Student: The target is an HTH MarR-type domain-containing protein from Hyphomicrobiales: MKNASQDIGLEALLPFMLNKVIKVINSALDRALQEHGMSVAEWRVLATLGFSKIDRPADIAKFTGIDPSTLSRAFDRLEAQGYVERSRPPGSRRGYSMSLTTLGRSVLRRAIKIVRTQHDELLQLMDKQQAKHFLKSVAFLYQKMGQPPELAD

The starting nanobody is: EVQLQASGGGFVQPGGSLRLSCAASGSISEIDYLGWFRQAPGKEREFVSAITLDDDPDSYYADSVKGRFTISRDNSKNTVYLQMNSLRAEDTATYYCAPMFILRPGHRDDYWGQGTQVTVSS

Predicted starting complex, target first:
Amino acid sequence: MKNASQDIGLEALLPFMLNKVIKVINSALDRALQEHGMSVAEWRVLATLGFSKIDRPADIAKFTGIDPSTLSRAFDRLEAQGYVERSRPPGSRRGYSMSLTTLGRSVLRRAIKIVRTQHDELLQLMDKQQAKHFLKSVAFLYQKMGQPPELAD
Amino acid sequence: EVQLQASGGGFVQPGGSLRLSCAASGSISEIDYLGWFRQAPGKEREFVSAITLDDDPDSYYADSVKGRFTISRDNSKNTVYLQMNSLRAEDTATYYCAPMFILRPGHRDDYWGQGTQVTVSS
């Protein structure tokens, strides 16, 4: 009788469980963004420019984890759409900075609604108290394990 | 599935005016933004203007046309207009209209259509 109740598998290990959840969340996000003609790379660039002070291509690549060729194509498409613009700081030999246009900020606000809808749909799978405790636990783990204090600058 | 047709181009002298129209056919209920773009020979296509297609529309302009061009739409129709005033030689280009946020400009040729030619010359 060494059945399923005694065979604790990899499914109970936290990294395994989190990876499965993250895959589902990211797949739903990807589908929703593509219905609006936006790639995940484009979304991450817009979000980075809108919510952080990170504006140099190399720093955006580090922050997002997107490979440089994919990121370069995302920059080109965003610029052609009028969502971002490039500028070369005076005296800089290392490249240009990116910034959101007013249209880009407007599009970002609309794209955030898509992301928030997915967030809400995920949380609706739980009752109100479960969702509250889940979010608190995730934030706690992140603060204890994943974010050095200097990143909060 | 959505087809956008730009029209109203022509020949005009510097300082003159033209009004372009973008008429949509097919299902446009899911288009958030409609944009005007232009491409001069030997240059890359560039953003000109955009308008939101909701009940309280916002308008956006490239710096090069701000103050001279006005984008608007018919309240009861899905037709968008670009009123171009104080035209200059550098405004000479083929002008295109395209949905934005749903389909990226320059992604596919069939979304750009034929465009409408604007020529500003003495």

Tutor: All structures and outcomes here are computed predictions, with nothing measured in a laboratory.

Student: Numbering each chain sequentially, what does Tyr33→Phe + Arg104→Tyr do to the binder?

Tutor: This mutant is predicted to bind much more weakly. Tyr33, in CDR1, lies against target Leu103, Ser106, Val107 and Arg110, hydrogen-bonding to Ser106 and the Val107 backbone. The mutant has no reliable placement. Losing the hydroxyl could matter, but so could the second replacement.

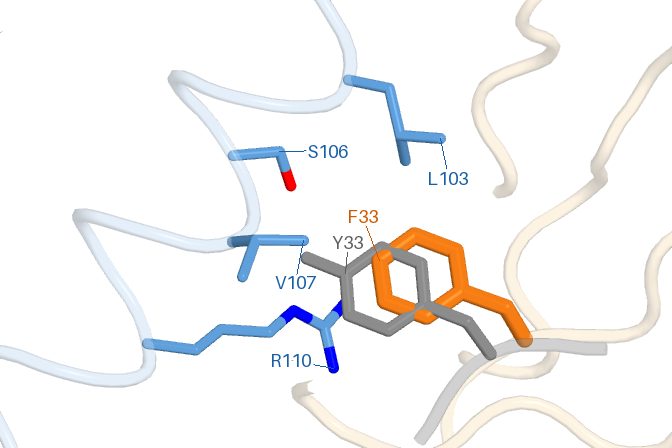
Tyr33→Phe, with the old side chain gray, the new orange, and target Leu103, Ser106, Val107 and Arg110 blue. Only one of the repeated predictions is pictured each time, with dashes for its possible hydrogen bonds; only those that persist from model to model count as bonds in the text.

Student: And Arg104→Gly alone?

Tutor: The predicted effect is strongly negative. Binder Arg104, in CDR3, has no consistent target contact, so contacts cannot explain why the docking becomes uncertain. Perhaps arginine supports the loop's shape.

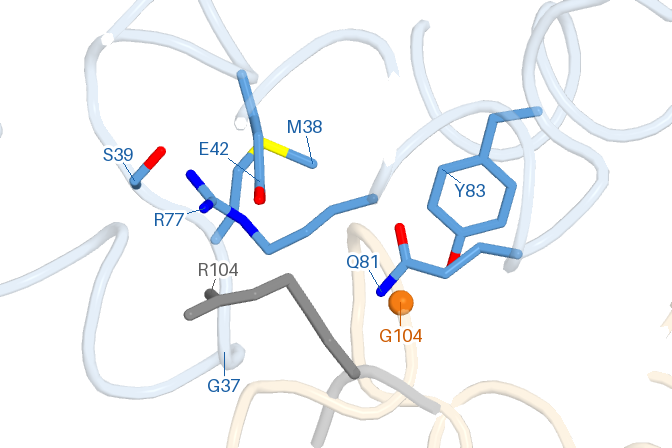
Arg104→Gly overlaid on the earlier pose, with target Gly37, Met38 and Glu42.

Student: What about Tyr33→Trp + Pro105→Asn?

Tutor: Predicted binding is far weaker, with no convincing docking. Tryptophan is bulkier and lacks tyrosine's hydroxyl, while binder Pro105, though without steady contacts, may stiffen CDR3. Either replacement could be responsible.

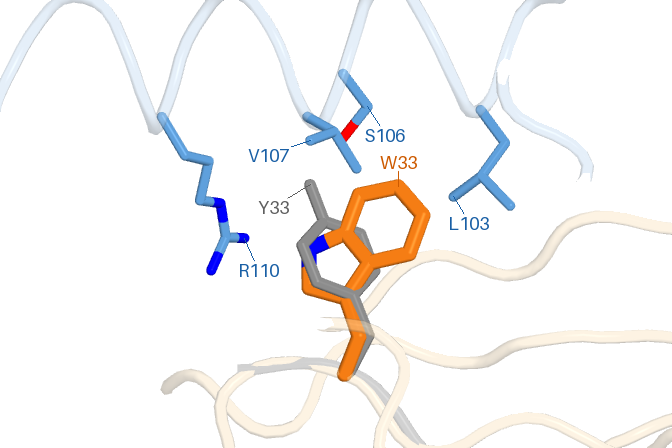
Tyr33→Trp overlaid on the earlier pose, beside target Ser106 and Arg110.

Student: What happens with the binder's Leu103→Pro?

Tutor: It is predicted to bind more tightly and becomes the baseline. This CDR3 leucine only brushes target His36, and proline brushes Glu35 and His36. Such light contacts explain little, though proline may favorably restrict the backbone.

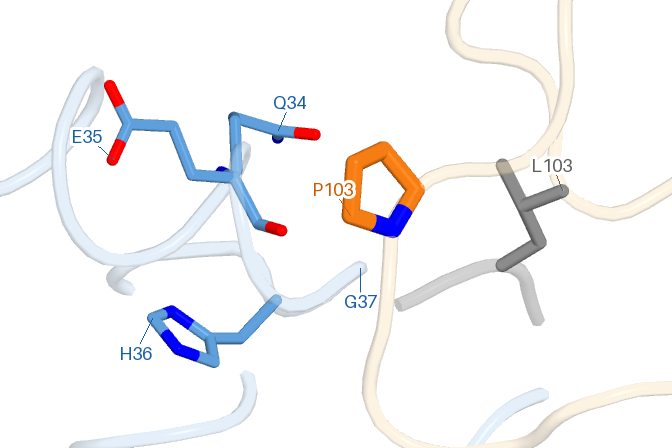
Binder Leu103→Pro beside target Glu35 and His36.

Student: How does Met100→Leu + Gly106→Tyr compare with that baseline?

Tutor: Predicted binding is about the same, so neither is kept. In CDR3, Met100 rests against target Tyr83, whereas leucine grazes target Gln81, Tyr83 and Leu103. Binder position 106 makes no lasting contact either way.

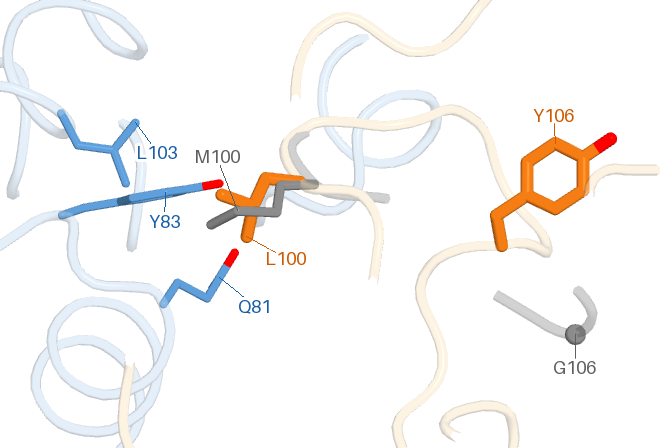
Met100→Leu + Gly106→Tyr, with target Gln81, Tyr83 and Leu103.

Student: And Tyr33→Ser + Ile102→Ser?

Tutor: This has a large negative predicted effect, and the binder's placement becomes unreliable. Serine keeps a hydroxyl but probably lacks tyrosine's reach and packing surface. Binder Ile102 only skims target Glu35, His36 and Gly37, although its replacement may contribute.

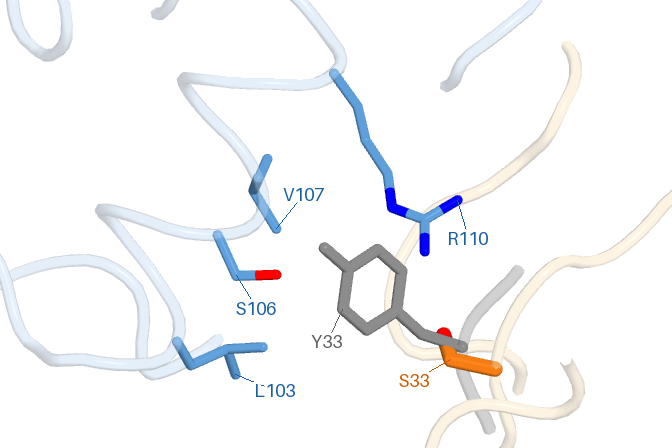
Tyr33→Ser overlaid on the earlier pose, near target Ser106 and Val107.

Student: What about Tyr33→Ile + Ile102→Tyr?

Tutor: Much weaker binding is predicted, again without a trustworthy placement. Isoleucine is hydrophobic but cannot make tyrosine's side-chain hydrogen bonds. Position 33 seems to need both ring and hydroxyl, though no mutant changes it alone.

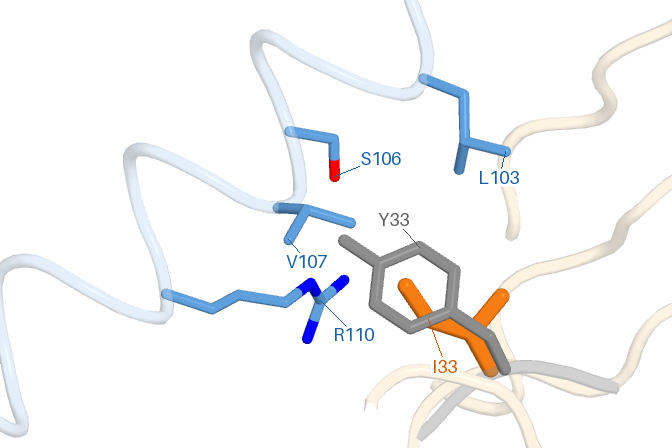
Tyr33→Ile among target Leu103, Ser106, Val107 and Arg110.

Student: How does Asp54→Tyr + Pro103→Ser fare?

Tutor: The predicted effect is roughly neutral, and the baseline stays. In CDR2, tyrosine trades Asp54's salt bridge with target Arg110 for packing against it, while binder Ser103 grazes target His36. Elsewhere, new hydrogen bonds to target Tyr83 and His36 may offset contacts lost by binder Asp32, Tyr33 and Phe101.

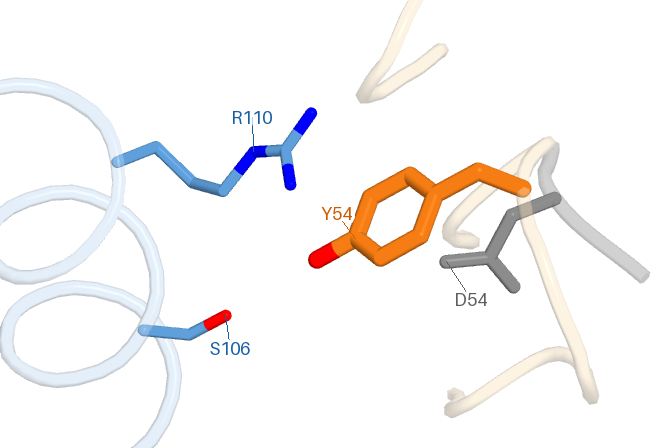
Asp54→Tyr beside target Ser106 and Arg110.

Student: And Gly106→Tyr + His107→Asn?

Tutor: The predicted effect is positive, and both join Pro103 in the baseline. Neither CDR3 position touches the target steadily, before or after, but binder Ile102 gains a backbone hydrogen bond with target Gly37. That suggests an indirect adjustment of the loop.

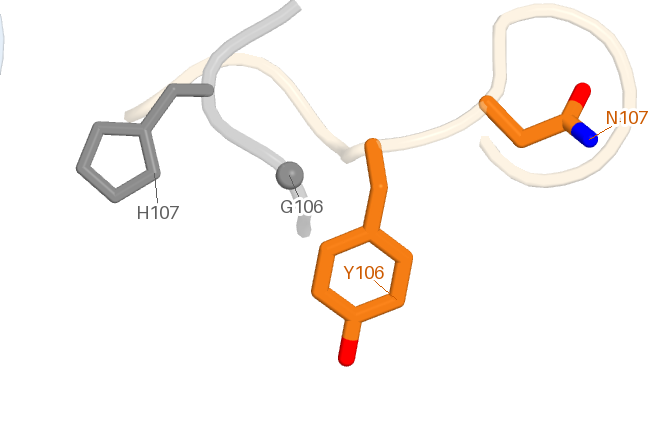
Gly106→Tyr + His107→Asn, with no target residue near enough to draw.

Student: What does Phe101→Gln do?

Tutor: It is predicted to bind far more weakly. Phe101, in CDR3, nestles among target His36, Met38, Val107, Arg110, Ala111 and Ile114. Glutamine retains only His36, and binder Ile102 loses its backbone bonds to target His36 and Gly37. A polar amide probably suits this largely hydrophobic pocket poorly.

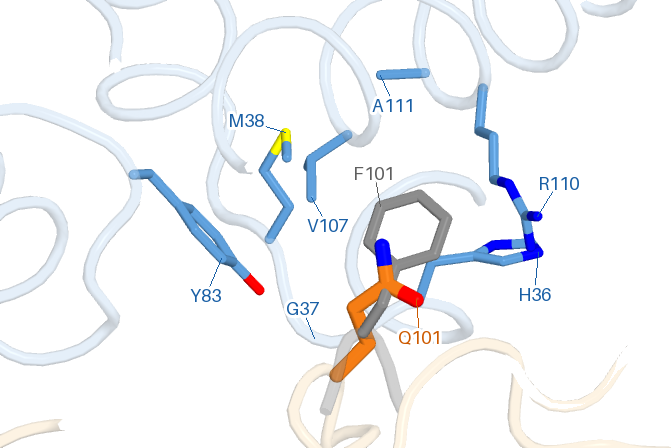
Phe101→Gln with target His36, Met38, Val107 and Ala111.

Student: What about Asp32→Ser + Pro103→Val?

Tutor: Predicted binding weakens. Asp32, in CDR1, forms a salt bridge with target Arg110, while serine has no steady contact. Valine lies against target Glu35 just as proline does, so the lost charge is the likelier cause.

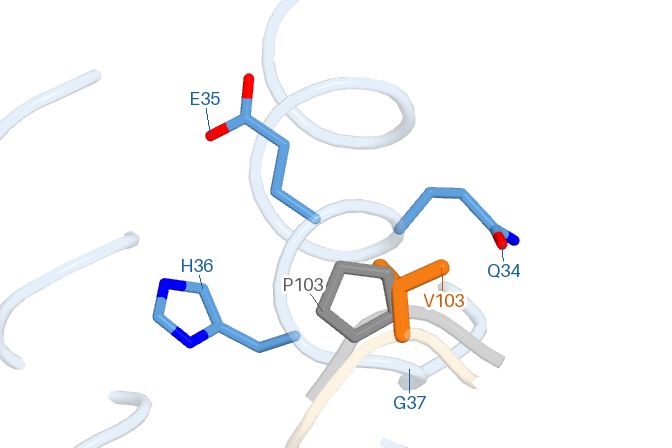
Pro103→Val beside target Glu35 and His36.

Student: And Met100→Leu + Ile102→Ala?

Tutor: This mutant is predicted to bind more tightly, and both replacements enter the baseline. Leucine keeps methionine's packing against target Tyr83, but not Gln81. Alanine makes only light contact where isoleucine had backbone bonds, and binder Asp54 loses its salt bridge. However, binder Pro103 now meets target His36, while binder Arg104 and Asn107 engage target Glu35. Together, the replacements may let CDR3 settle differently.

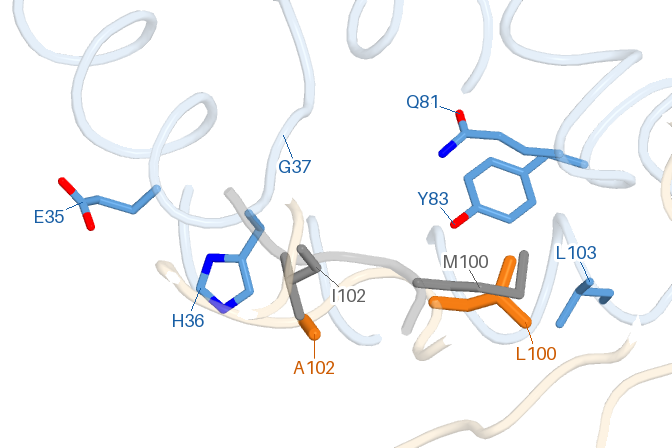
Met100→Leu + Ile102→Ala, with target Glu35, His36, Gln81 and Tyr83.

Student: What comes of Phe101→Thr?

Tutor: The predicted effect is negative. Threonine gives up the ring's pocket contacts and merely skims target Glu35, His36 and Gly37, while binder Leu100 loses its packing against target Tyr83. Threonine is probably too small and polar here, and the return of binder Asp54's salt bridge does not compensate.

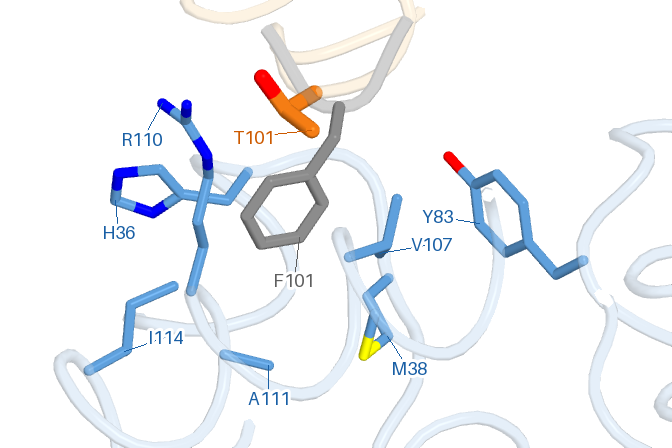
Phe101→Thr with target His36, Met38, Ala111 and Ile114.

Student: How about Leu100→Phe + Arg104→Glu?

Tutor: Predicted binding falls sharply. Phenylalanine only grazes target Tyr83, where leucine packs. Binder Arg104 by now holds target Glu35 through a salt bridge and a backbone hydrogen bond; glutamate loses both and may be repelled. The two effects cannot be separated.

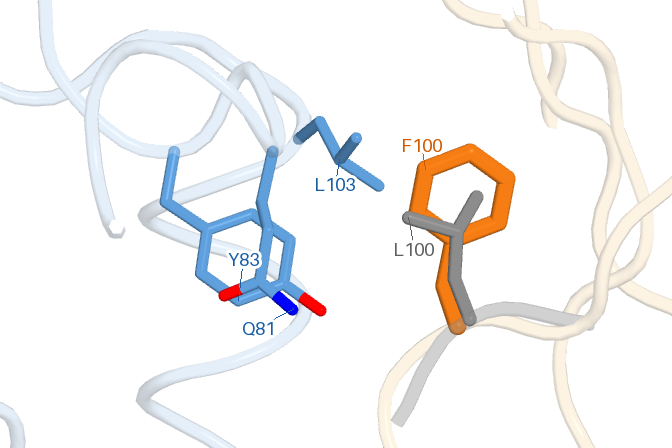
Leu100→Phe near target Gln81, Tyr83 and Leu103.

Student: And Asp32→Arg + Phe101→His?

Tutor: The predicted effect is strongly negative. Arginine puts a positive charge beside target Arg110, replacing a salt bridge with likely repulsion. Histidine, smaller and more polar than phenylalanine, keeps part of the pocket but loses target Met38 and Ile114. Both plausibly contribute.

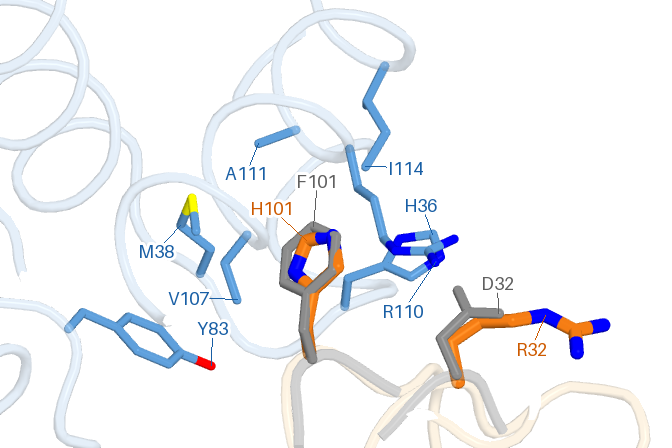
Asp32→Arg + Phe101→His, with target Met38, Arg110 and Ile114.

Student: Which design comes out best overall?

Tutor: The one carrying Met100→Leu + Ile102→Ala + Leu103→Pro + Gly106→Tyr + His107→Asn. It has a confidently modelled interface and is predicted to bind much more tightly than the start: EVQLQASGGGFVQPGGSLRLSCAASGSISEIDYLGWFRQAPGKEREFVSAITLDDDPDSYYADSVKGRFTISRDNSKNTVYLQMNSLRAEDTATYYCAPLFAPRPYNRDDYWGQGTQVTVSS

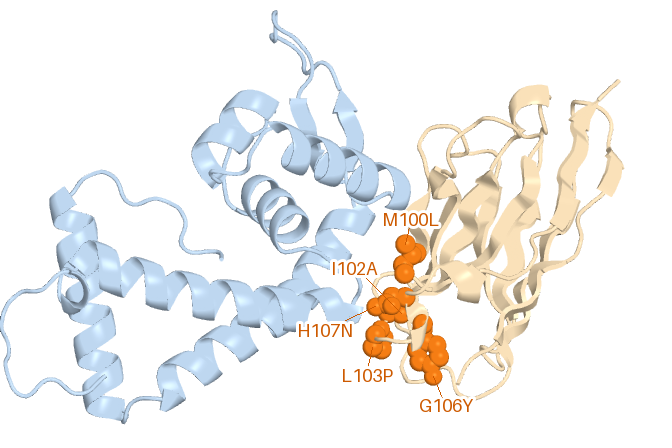
The final complex, target pale blue and binder pale orange, with changed side chains as orange spheres.

Student: So what does this target want from a binder?

Tutor: The predictions favor phenylalanine at binder position 101 to fill the hydrophobic pocket, tyrosine at 33 to pack and hydrogen-bond along the target helix bearing Ser106, and aspartate at 32 facing target Arg110. Binder Asp54's salt bridge appears dispensable. Framework Phe37, Phe47 and Tyr60, never varied here, add packing around target Gln81 and Leu103.

The predicted gains come from the CDR3 residues around Phe101. The favored combination has Leu100 against target Tyr83, a small Ala102, a rigid Pro103 and Tyr106, with a positive Arg104 and a polar Asn107 engaging target Glu35. The predictions argue against smaller or polar residues at 101, replacing Tyr33 or Arg104, and placing like charges opposite target Arg110 or Glu35.